# Fitting a nanobody to a NUDIX hydrolase

A tryptophan sits in a loop of this NUDIX hydrolase from Microbacteriaceae, offering both a broad aromatic face and a hydrogen-bond donor. The site around it mixes strands and loops, with hydrophobic side chains among charged ones.

The target sequence: MRPDETLVQVTKNAPWLPAGGRAEAFRGGIPPHPMSMVRLLLVRGDEAFCVPRPESGRLDLPTRITGEDDPTGLQTVATLAHDVIGALCDLTFVGAVRNVVATGTADYAWPTPEAHFGLWTTAADPAIEGEWLTIAGEASSLREKHWYPIVAGVGAG

The binder is a nanobody (VHH), starting from this sequence: EVQVVESGGGLVQPGGSLRLSCAASGFSLGTPIYIMGWYRQAPGNQHERVAIITSDGDSQRPDSVKGRFTISRDNAKNTGYLQMNSLKSEDTAVYYCAAWEIDKNRPSYWGQGTQVTVSS

Predicted structure:
């Protein structure tokens, strides 16, 4: 854990990771490397802007995988934000999920021993079609997302 | 349904080159939510990640293949490629194409495999 990160949840032996893997959700700090994926959080009141997954139709934040030439995800998230918003905008790193998985683990998609899944926000409005989903509340489908701990308790207000 | 089928394996001398192809169906490689990648398995070993490619054409590769292997795609043919140059005997393996949605931590769909043998 880096010195300016606030750890908000640790899931030891996470069931979505290989055996012995853990997920650490944190807020703050600077974008860590290696960054594997970037997500864009656009908020309106207590709602987040989401787009459907092509296969399942499930709604989630706008998302993009980073390339190896963009280890902190800064270029990737700028491109993602431009595609969603249609303009250049200032982005703020909110936090990330850090997967910790043993080196040499088979059938695992991401770098080891660490891979990061970052969350950025901005005040701009989306310029593409999507859905606004409630962040807080027991009925929110967003509560099951691996990134949700980063924003839990923030959407009130 | 999502399917991937690889081809292009064969026998090659050390220092040689091969290009593997991965034909995708049931999804578009240009869709940002889908990932395609290559894995390999030598006898007695587990699958090893060789490369993945984003919908934008960026790649992630381990250091062992950087500078030698290049992953790419052709959206019009819905086909991904693994260009393997400067092949070494330790590259001998069955190579698998794999695909999954971006929010998964493991590949969901695997091809049948294509044998690559690097030998004198």
């Amino acid at each position: 854990m880096r010195p300016d990160e606030t750890l908000v949840q640790v899931t030891k032996n996470a069931p979505w990771l290989p055996a012995g893997g853990r997920a650490e959700a944190f807020r703050g700090g600077i974008p860590p490397h290696p960054m594997s994926m970037v997500r864009l959080l656009l908020v309106r009141g207590d709602e987040a802007f989401c787009v459907p997954r092509p296969e399942s139709g499930r709604l989630d934040l706008p998302t993009r995988i980073t390339g190896e030439d963009d280890p902190t995800g800064l270029q990737t998230v700028a491109t993602l934000a431009h595609d969603v918003i249609g303009a250049l905008c200032d982005l703020t790193f909110v936090g990330a999920v850090r997967n910790v998985v043993a080196t040499g683990t088979a059938d695992y998609a991401w770098p080891t021993p660490e891979a990061h899944f970052g969350l950025w926000t901005t005040a701009a409005d989306p310029a593409i079609e999507g859905e606004w989903l409630t962040i807080a509340g027991e009925a929110s489908s967003l509560r099951e997302k691996h990134w949700y701990p980063i924003v839990a308790g923030v959407g009130a207000g | 349904e999502v399917q991937v089928v690889e081809s292009g394996g064969g026998l090659v001398q050390p220092g040689g080159s091969l290009r593997l192809s991965c034909a995708a169906s049931g999804f578009s490689l240009g869709t940002p939510i889908y990932i395609m990648g290559w894995y390999r398995q030598a006898p007695g070993n587990q699958h090893e990640r060789v490369a993945i490619i984003t919908s934008d054409g960026d790649s992630q590769r381990p250091d062992s293949v950087k500078g030698r292997f290049t992953i790419s795609r052709d959206n019009a043919k819905n086909t991904g490629y693994l260009q393997m140059n400067s092949l070494k005997s330790e590259d001998t393996a069955v190579y698998y194409c794999a695909a999954w949605e971006i929010d998964k931590n493991r590949p969901s769909y695997w091809g049948q495999g294509t044998q690559v043998t690097v030998s004198s």

All structures and outcomes here are computed, so each verdict describes a predicted interface that no experiment has tested. Residues are numbered sequentially along each chain, without an antibody numbering scheme. The starting design has no reliable predicted position on the target, and it serves as the current lead until a mutant outranks it.

## 1. Arg61→Tyr and Asn105→Pro

Do Arg61→Tyr in CDR2 and Asn105→Pro in CDR3 improve complementarity with the target? No, predicted binding worsens. The pair removes a positive charge and restricts the CDR3 backbone, but neither design docks reliably, so contacts cannot explain the drop. Neither edit is kept.

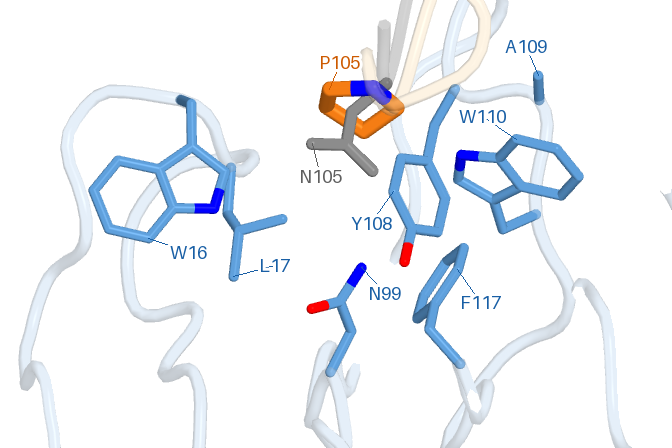
Asn105→Pro, with the old side chain in gray, the new one in orange and target residues, including Trp16, Ala109 and Trp110, in blue. Dashes in these pictures mark polar contacts in a single prediction; the text goes by what most predictions agree on, which may be fewer bonds.

## 2. Asp58→Ala

What verdict would you give Asp58→Ala in CDR2? Favourable; predicted binding goes up. The nanobody now takes a definite pose, with Ala58 brushing the target's Ile65, Thr66 and Gly67. A methyl group plausibly suits this uncharged stretch better than a carboxylate, which is costly to withdraw from water. This mutant becomes the current lead.

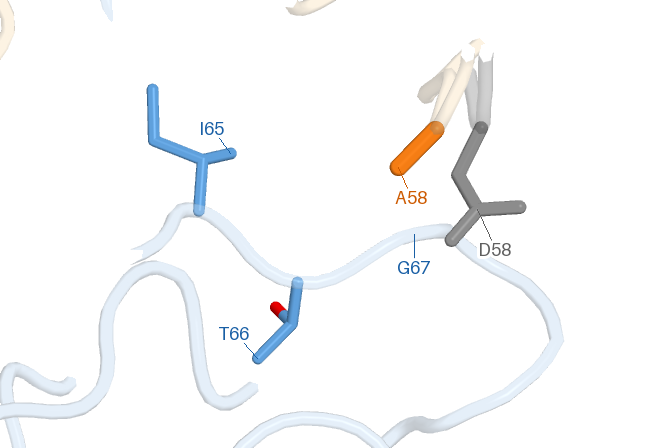
Asp58→Ala beside the target's Ile65, Thr66 and Gly67.

## 3. Ile33→Gly

Is Ile33→Gly in CDR1 an improvement or a regression over the current lead? A large improvement in predicted binding. Ile33 rests against the target's Arg53 and Pro54, whereas glycine only grazes Pro54.

The gains appear elsewhere. Binder Tyr34 meets target Pro54, binder His47 meets target Asp107, and binder Glu101 hydrogen-bonds to the backbone of target Glu55, although binder Lys104 loses its backbone hydrogen bond to target Trp110. Less bulk or a freer backbone may let the whole nanobody settle better. The edit is carried forward.

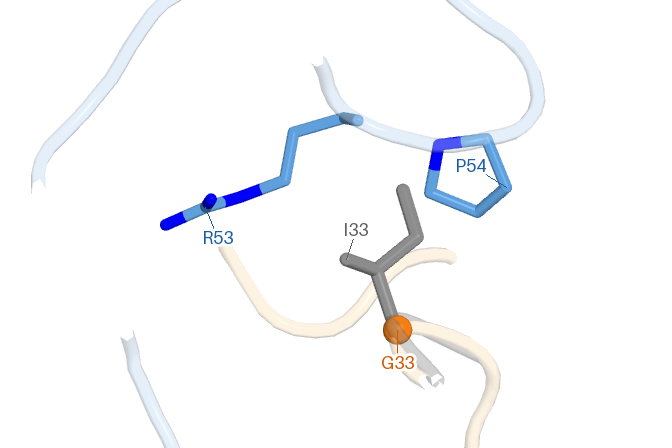
Ile33→Gly next to the target's Arg53 and Pro54.

## 4. Asn105→Asp

Does Asn105→Asp in CDR3 improve the fit? No, predicted binding is essentially unchanged. Both residues lie against the target's Leu17 and Trp110, hydrogen-bond to that tryptophan, and pair backbone to backbone with its Ala109. Their similar shapes seem to matter more than their difference in charge. The current lead keeps Asn105.

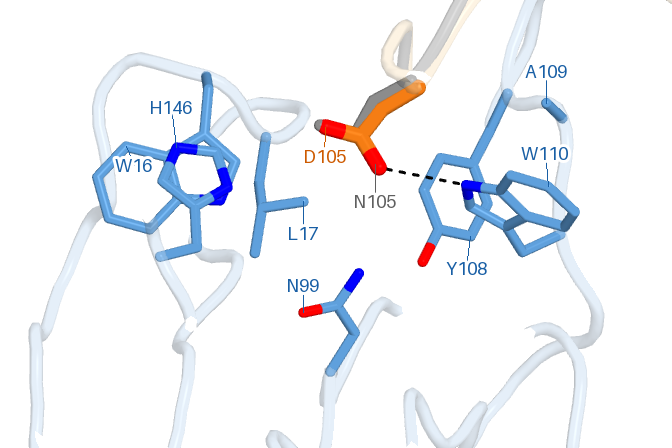
Asn105→Asp among target residues including Leu17, Ala109 and Trp110.

## 5. Tyr34→Gln and Lys104→Gly

How would you judge Tyr34→Gln in CDR1 together with Lys104→Gly in CDR3? Strongly unfavourable; predicted binding falls sharply, and no dependable pose remains. In the current lead, Tyr34 leans on the target's Pro54 and Glu55, while Lys104 sits near the like-charged target Arg58. Losing the aromatic ring or loosening CDR3 may outweigh any relief from repulsion, but the effects cannot be separated. Both edits are dropped.

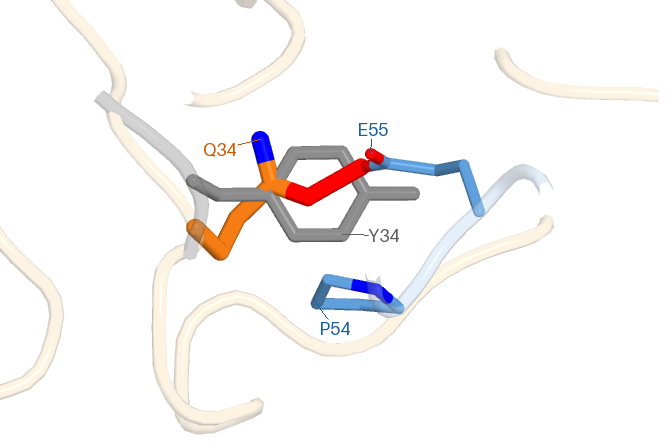
Tyr34→Gln beside the target's Pro54 and Glu55.

## 6. Glu101→Arg and Arg106→Leu

Is the CDR3 mutant with Glu101→Arg and Arg106→Leu a step forward or back? A long step back in predicted binding, with no trustworthy pose. Glu101 lies along the target from Arg53 to Ser56, hydrogen-bonding to the backbone of Glu55 and Ser56 and to the serine side chain. Arg106 only skims the target's Asp107 and Ala109.

A positive charge near target Glu55 might look attractive, but an arginine side chain cannot accept hydrogen bonds as glutamate does. That is a likely cost, although neither edit is tested alone. The current lead stands.

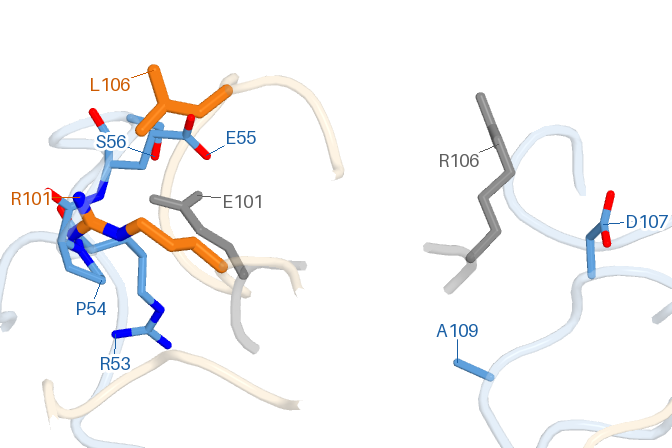
Glu101→Arg and Arg106→Leu laid onto the earlier pose, with target Arg53 to Ser56, Asp107 and Ala109.

## 7. Tyr34→Lys and Arg61→Tyr

Do Tyr34→Lys in CDR1 and Arg61→Tyr in CDR2 make a better match for the target? No, predicted binding is far worse, and the mutant cannot be placed reliably. It gives up both the ring that rests on the target's Pro54 and Glu55 and the arginine that forms a salt bridge with its Glu68. Either loss could be responsible, and neither edit is kept.

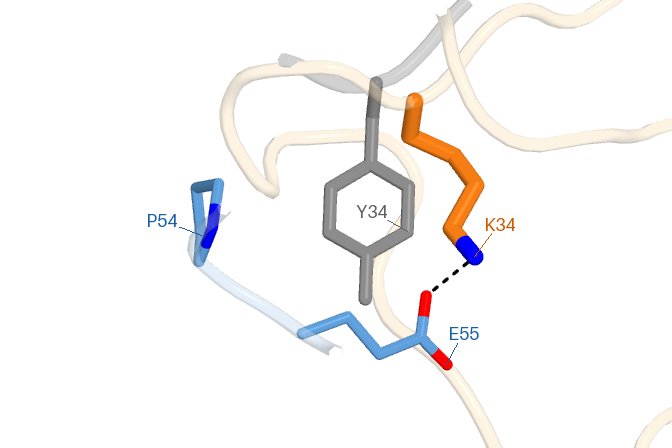
Tyr34→Lys near the target's Pro54 and Glu55.

## 8. Thr31→Asp and Thr54→Gly

What is your verdict on Thr31→Asp in CDR1 with Thr54→Gly in CDR2? Strongly favourable; predicted binding rises a great deal. Asp31 keeps the threonine's contact with target Pro54, while Gly54 retains only a faint touch on target Ile65.

Elsewhere, the binder's Ile35 and Ile52 come against target Trp110, and its Pro32 meets target Arg64. Packing is lost between binder Tyr34 and target Glu55, and between binder Arg49 and target Pro111. Trimming binder position 54 may let hydrophobic surfaces close together, but the credit belongs to the pair. Both edits join the current lead.

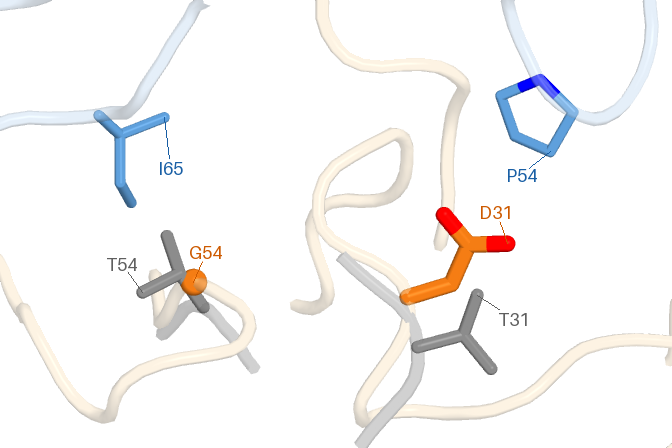
Thr31→Asp and Thr54→Gly with the target's Pro54 and Ile65.

## 9. Lys104→Leu

Is Lys104→Leu in CDR3 an improvement or a regression? Neither; it is predicted to perform on par. Lysine and leucine each make only glancing contact with target Trp110, so a hydrophobic side chain probably finds little to bury itself against. Lys104 stays.

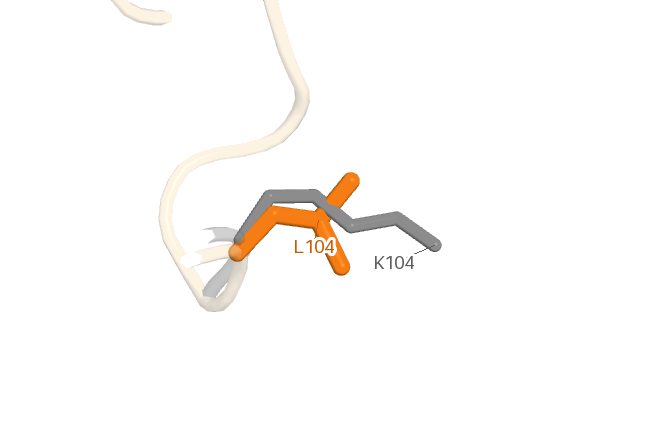
Lys104→Leu, with no target residue close enough to be drawn.

## 10. Arg106→Ser

Does Arg106→Ser in CDR3 improve complementarity at the interface? No, modelled binding stays about the same. Long and charged or short and neutral, the residue hardly reaches the target's Asp107 and Ala109. The arginine forms no salt bridge with that aspartate, which may be why it is dispensable. The edit is not adopted.

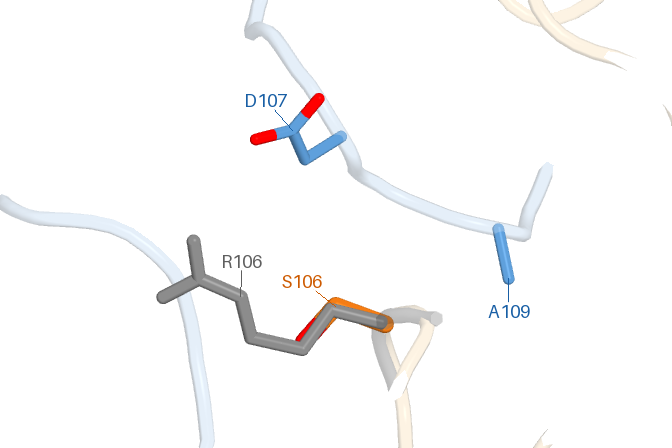
Arg106→Ser near the target's Asp107 and Ala109.

## 11. Pro32→Trp

How would you rate Pro32→Trp in CDR1? Neutral; predicted binding is flat. Tryptophan keeps the proline's contact with target Arg64 and also reaches target Val51. The added contact brings no clear benefit, perhaps because it is offset by the loss of proline's rigidity. Pro32 remains.

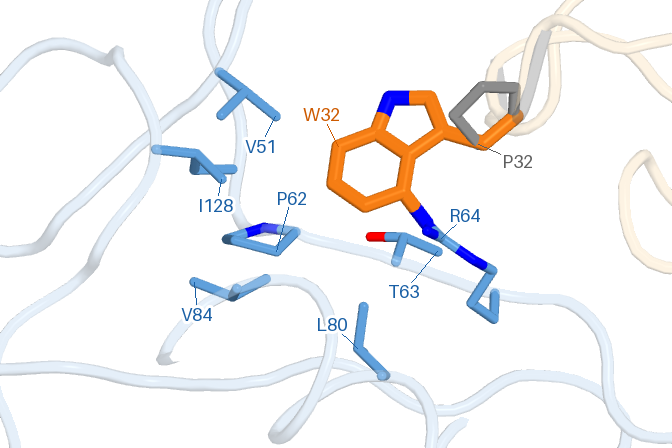
Pro32→Trp among target residues including Val51 and Arg64.

## 12. Ile102→Gly

Does Ile102→Gly in CDR3 gain or lose ground against the current lead? It loses ground in predicted binding. Ile102 nestles among the target's Met37, Arg53, Thr63, Arg64 and Ile65, whereas glycine merely brushes the target's Met37 and Trp110.

Next door, binder Asp103 loses its salt bridge with target Arg39 and its packing against target Arg53, and binder Pro32 leaves target Arg64. New links from binder Asp56 to target Arg64 and from binder Asn105 to target Asn99 apparently fail to compensate. Ile102 seems to anchor its surroundings, and it is retained.

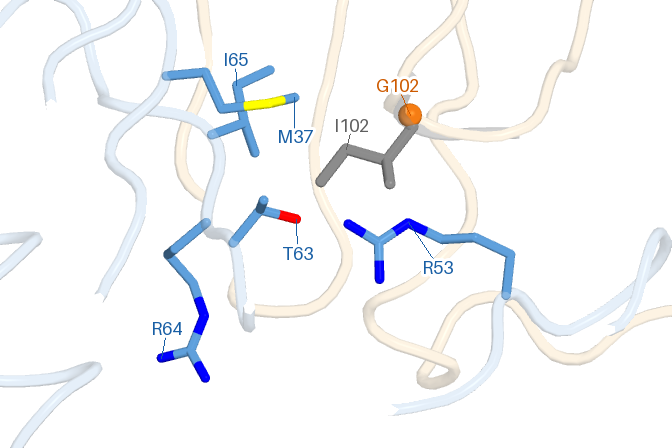
Ile102→Gly with the target's Met37, Arg53, Thr63, Arg64 and Ile65.

## 13. Ile102→Phe

Does Ile102→Phe fit that same patch better? No, predicted binding worsens greatly. Of the isoleucine's target partners, phenylalanine keeps only Met37 and Thr63. Binder Glu101 also loses its hydrogen bond to the side chain of target Ser56, while the binder's Pro32 and Arg49 part from target Arg64 and Ala109, respectively. The rigid ring probably displaces the nanobody, suggesting that shape matters here as well as hydrophobicity. The edit is set aside.

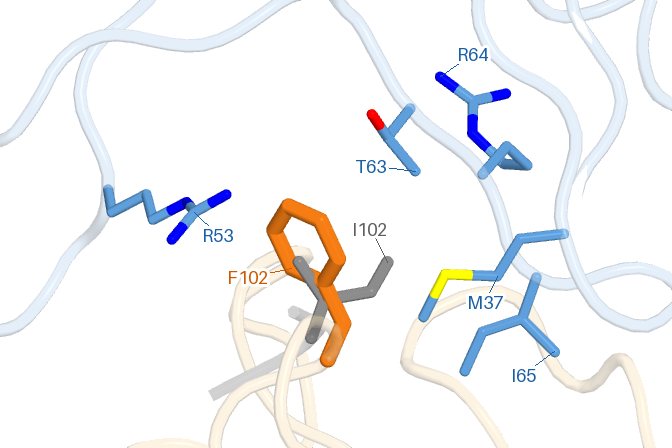
Ile102→Phe amid the target's Met37, Arg53 and Thr63 to Ile65.

## 14. Tyr34→Arg and Ile102→Glu

What verdict would you give Tyr34→Arg in CDR1 with Ile102→Glu in CDR3? Unfavourable; predicted binding goes down. Arg34 forms a salt bridge with target Glu55, replacing the tyrosine's hydrogen bond to that residue and its packing against target Pro54. Glu102 touches the target's Met37 and Thr63 and hydrogen-bonds to the latter, but lacks the isoleucine's other contacts.

Binder Asp56 gains a salt bridge with target Arg64, and binder Lys66 meets target Glu68, yet the binder's Pro32 and Asp103 suffer the same losses as with Ile102→Gly. The new polar contacts appear not to repay what is lost, though neither edit can be blamed alone. Both are discarded.

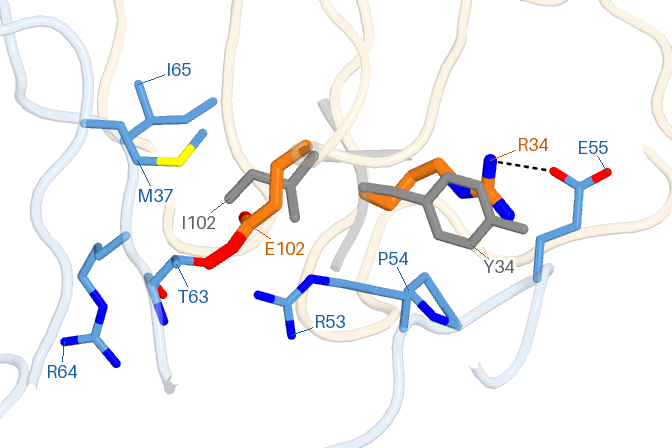
Ile102→Glu and Tyr34→Arg with target residues including Met37, Pro54, Glu55 and Thr63.

## 15. Ile102→Pro

Is Ile102→Pro an improvement or a regression over the current lead? A large regression in predicted binding, leaving no credible pose. Proline is nonpolar, but its ring constrains the backbone and has less reach than isoleucine. It may both underfill the patch around target Met37 and distort CDR3 between Glu101 and Asp103. The edit is not kept.

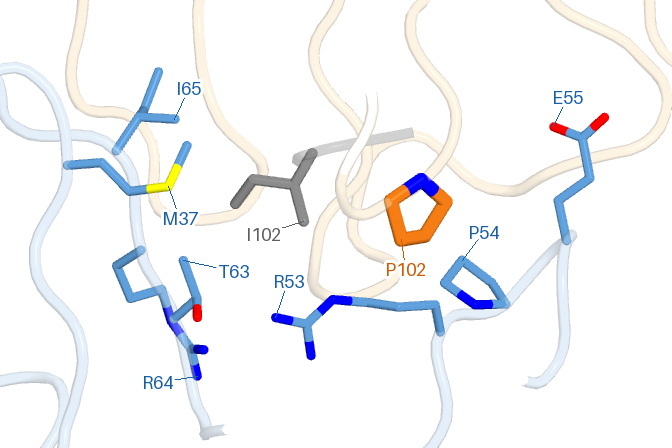
Ile102→Pro laid onto the earlier pose, with target residues including Met37, Arg53 and Ile65.

## What this target wants from a binder

The best design overall is mutant 8, which carries Thr31→Asp, Ile33→Gly, Thr54→Gly and Asp58→Ala. Its interface is confidently modelled, and its predicted binding is far better than that of the start.

Its sequence: EVQVVESGGGLVQPGGSLRLSCAASGFSLGDPGYIMGWYRQAPGNQHERVAIIGSDGASQRPDSVKGRFTISRDNAKNTGYLQMNSLKSEDTAVYYCAAWEIDKNRPSYWGQGTQVTVSS

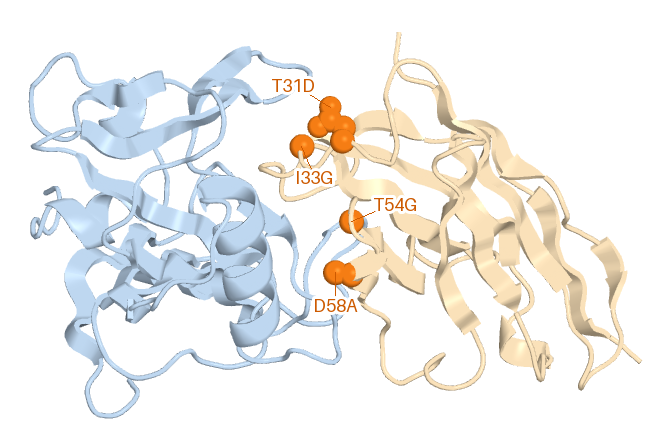
The final complex, with the target in pale blue, the binder in pale orange and side chains that differ from the start as orange spheres.

The predictions favour a CDR3 built around a medium-sized, branched hydrophobic residue, Ile102, seated among the target's strand residues. On one side of it, Glu101 hydrogen-bonds to the target's Glu55–Ser56 loop; on the other, Asp103 forms salt bridges with target Arg39 and Arg53. At binder position 105, either asparagine or aspartate engages target Trp110.

Around this core, the favoured model has the binder's Ile35 and Ile52 covering target Ile65 and Trp110, an aromatic Tyr34 against target Pro54, and a positive Arg61 paired with target Glu68. The framework's Tyr39 and His47 meet target Asp107. Small residues are favoured at binder positions 33 and 58, and possibly 54, where glycine is tested only alongside Asp31. Binder positions 32, 104 and 106 tolerate the single edits tried without benefiting.

The predictions argue against glycine, phenylalanine or proline at binder position 102. On the less direct evidence of paired edits, they also discourage placing a charge there or replacing the binder's Tyr34, Arg61 or Glu101. Overall, they favour side chains that let the whole interface settle, even at the price of a local contact.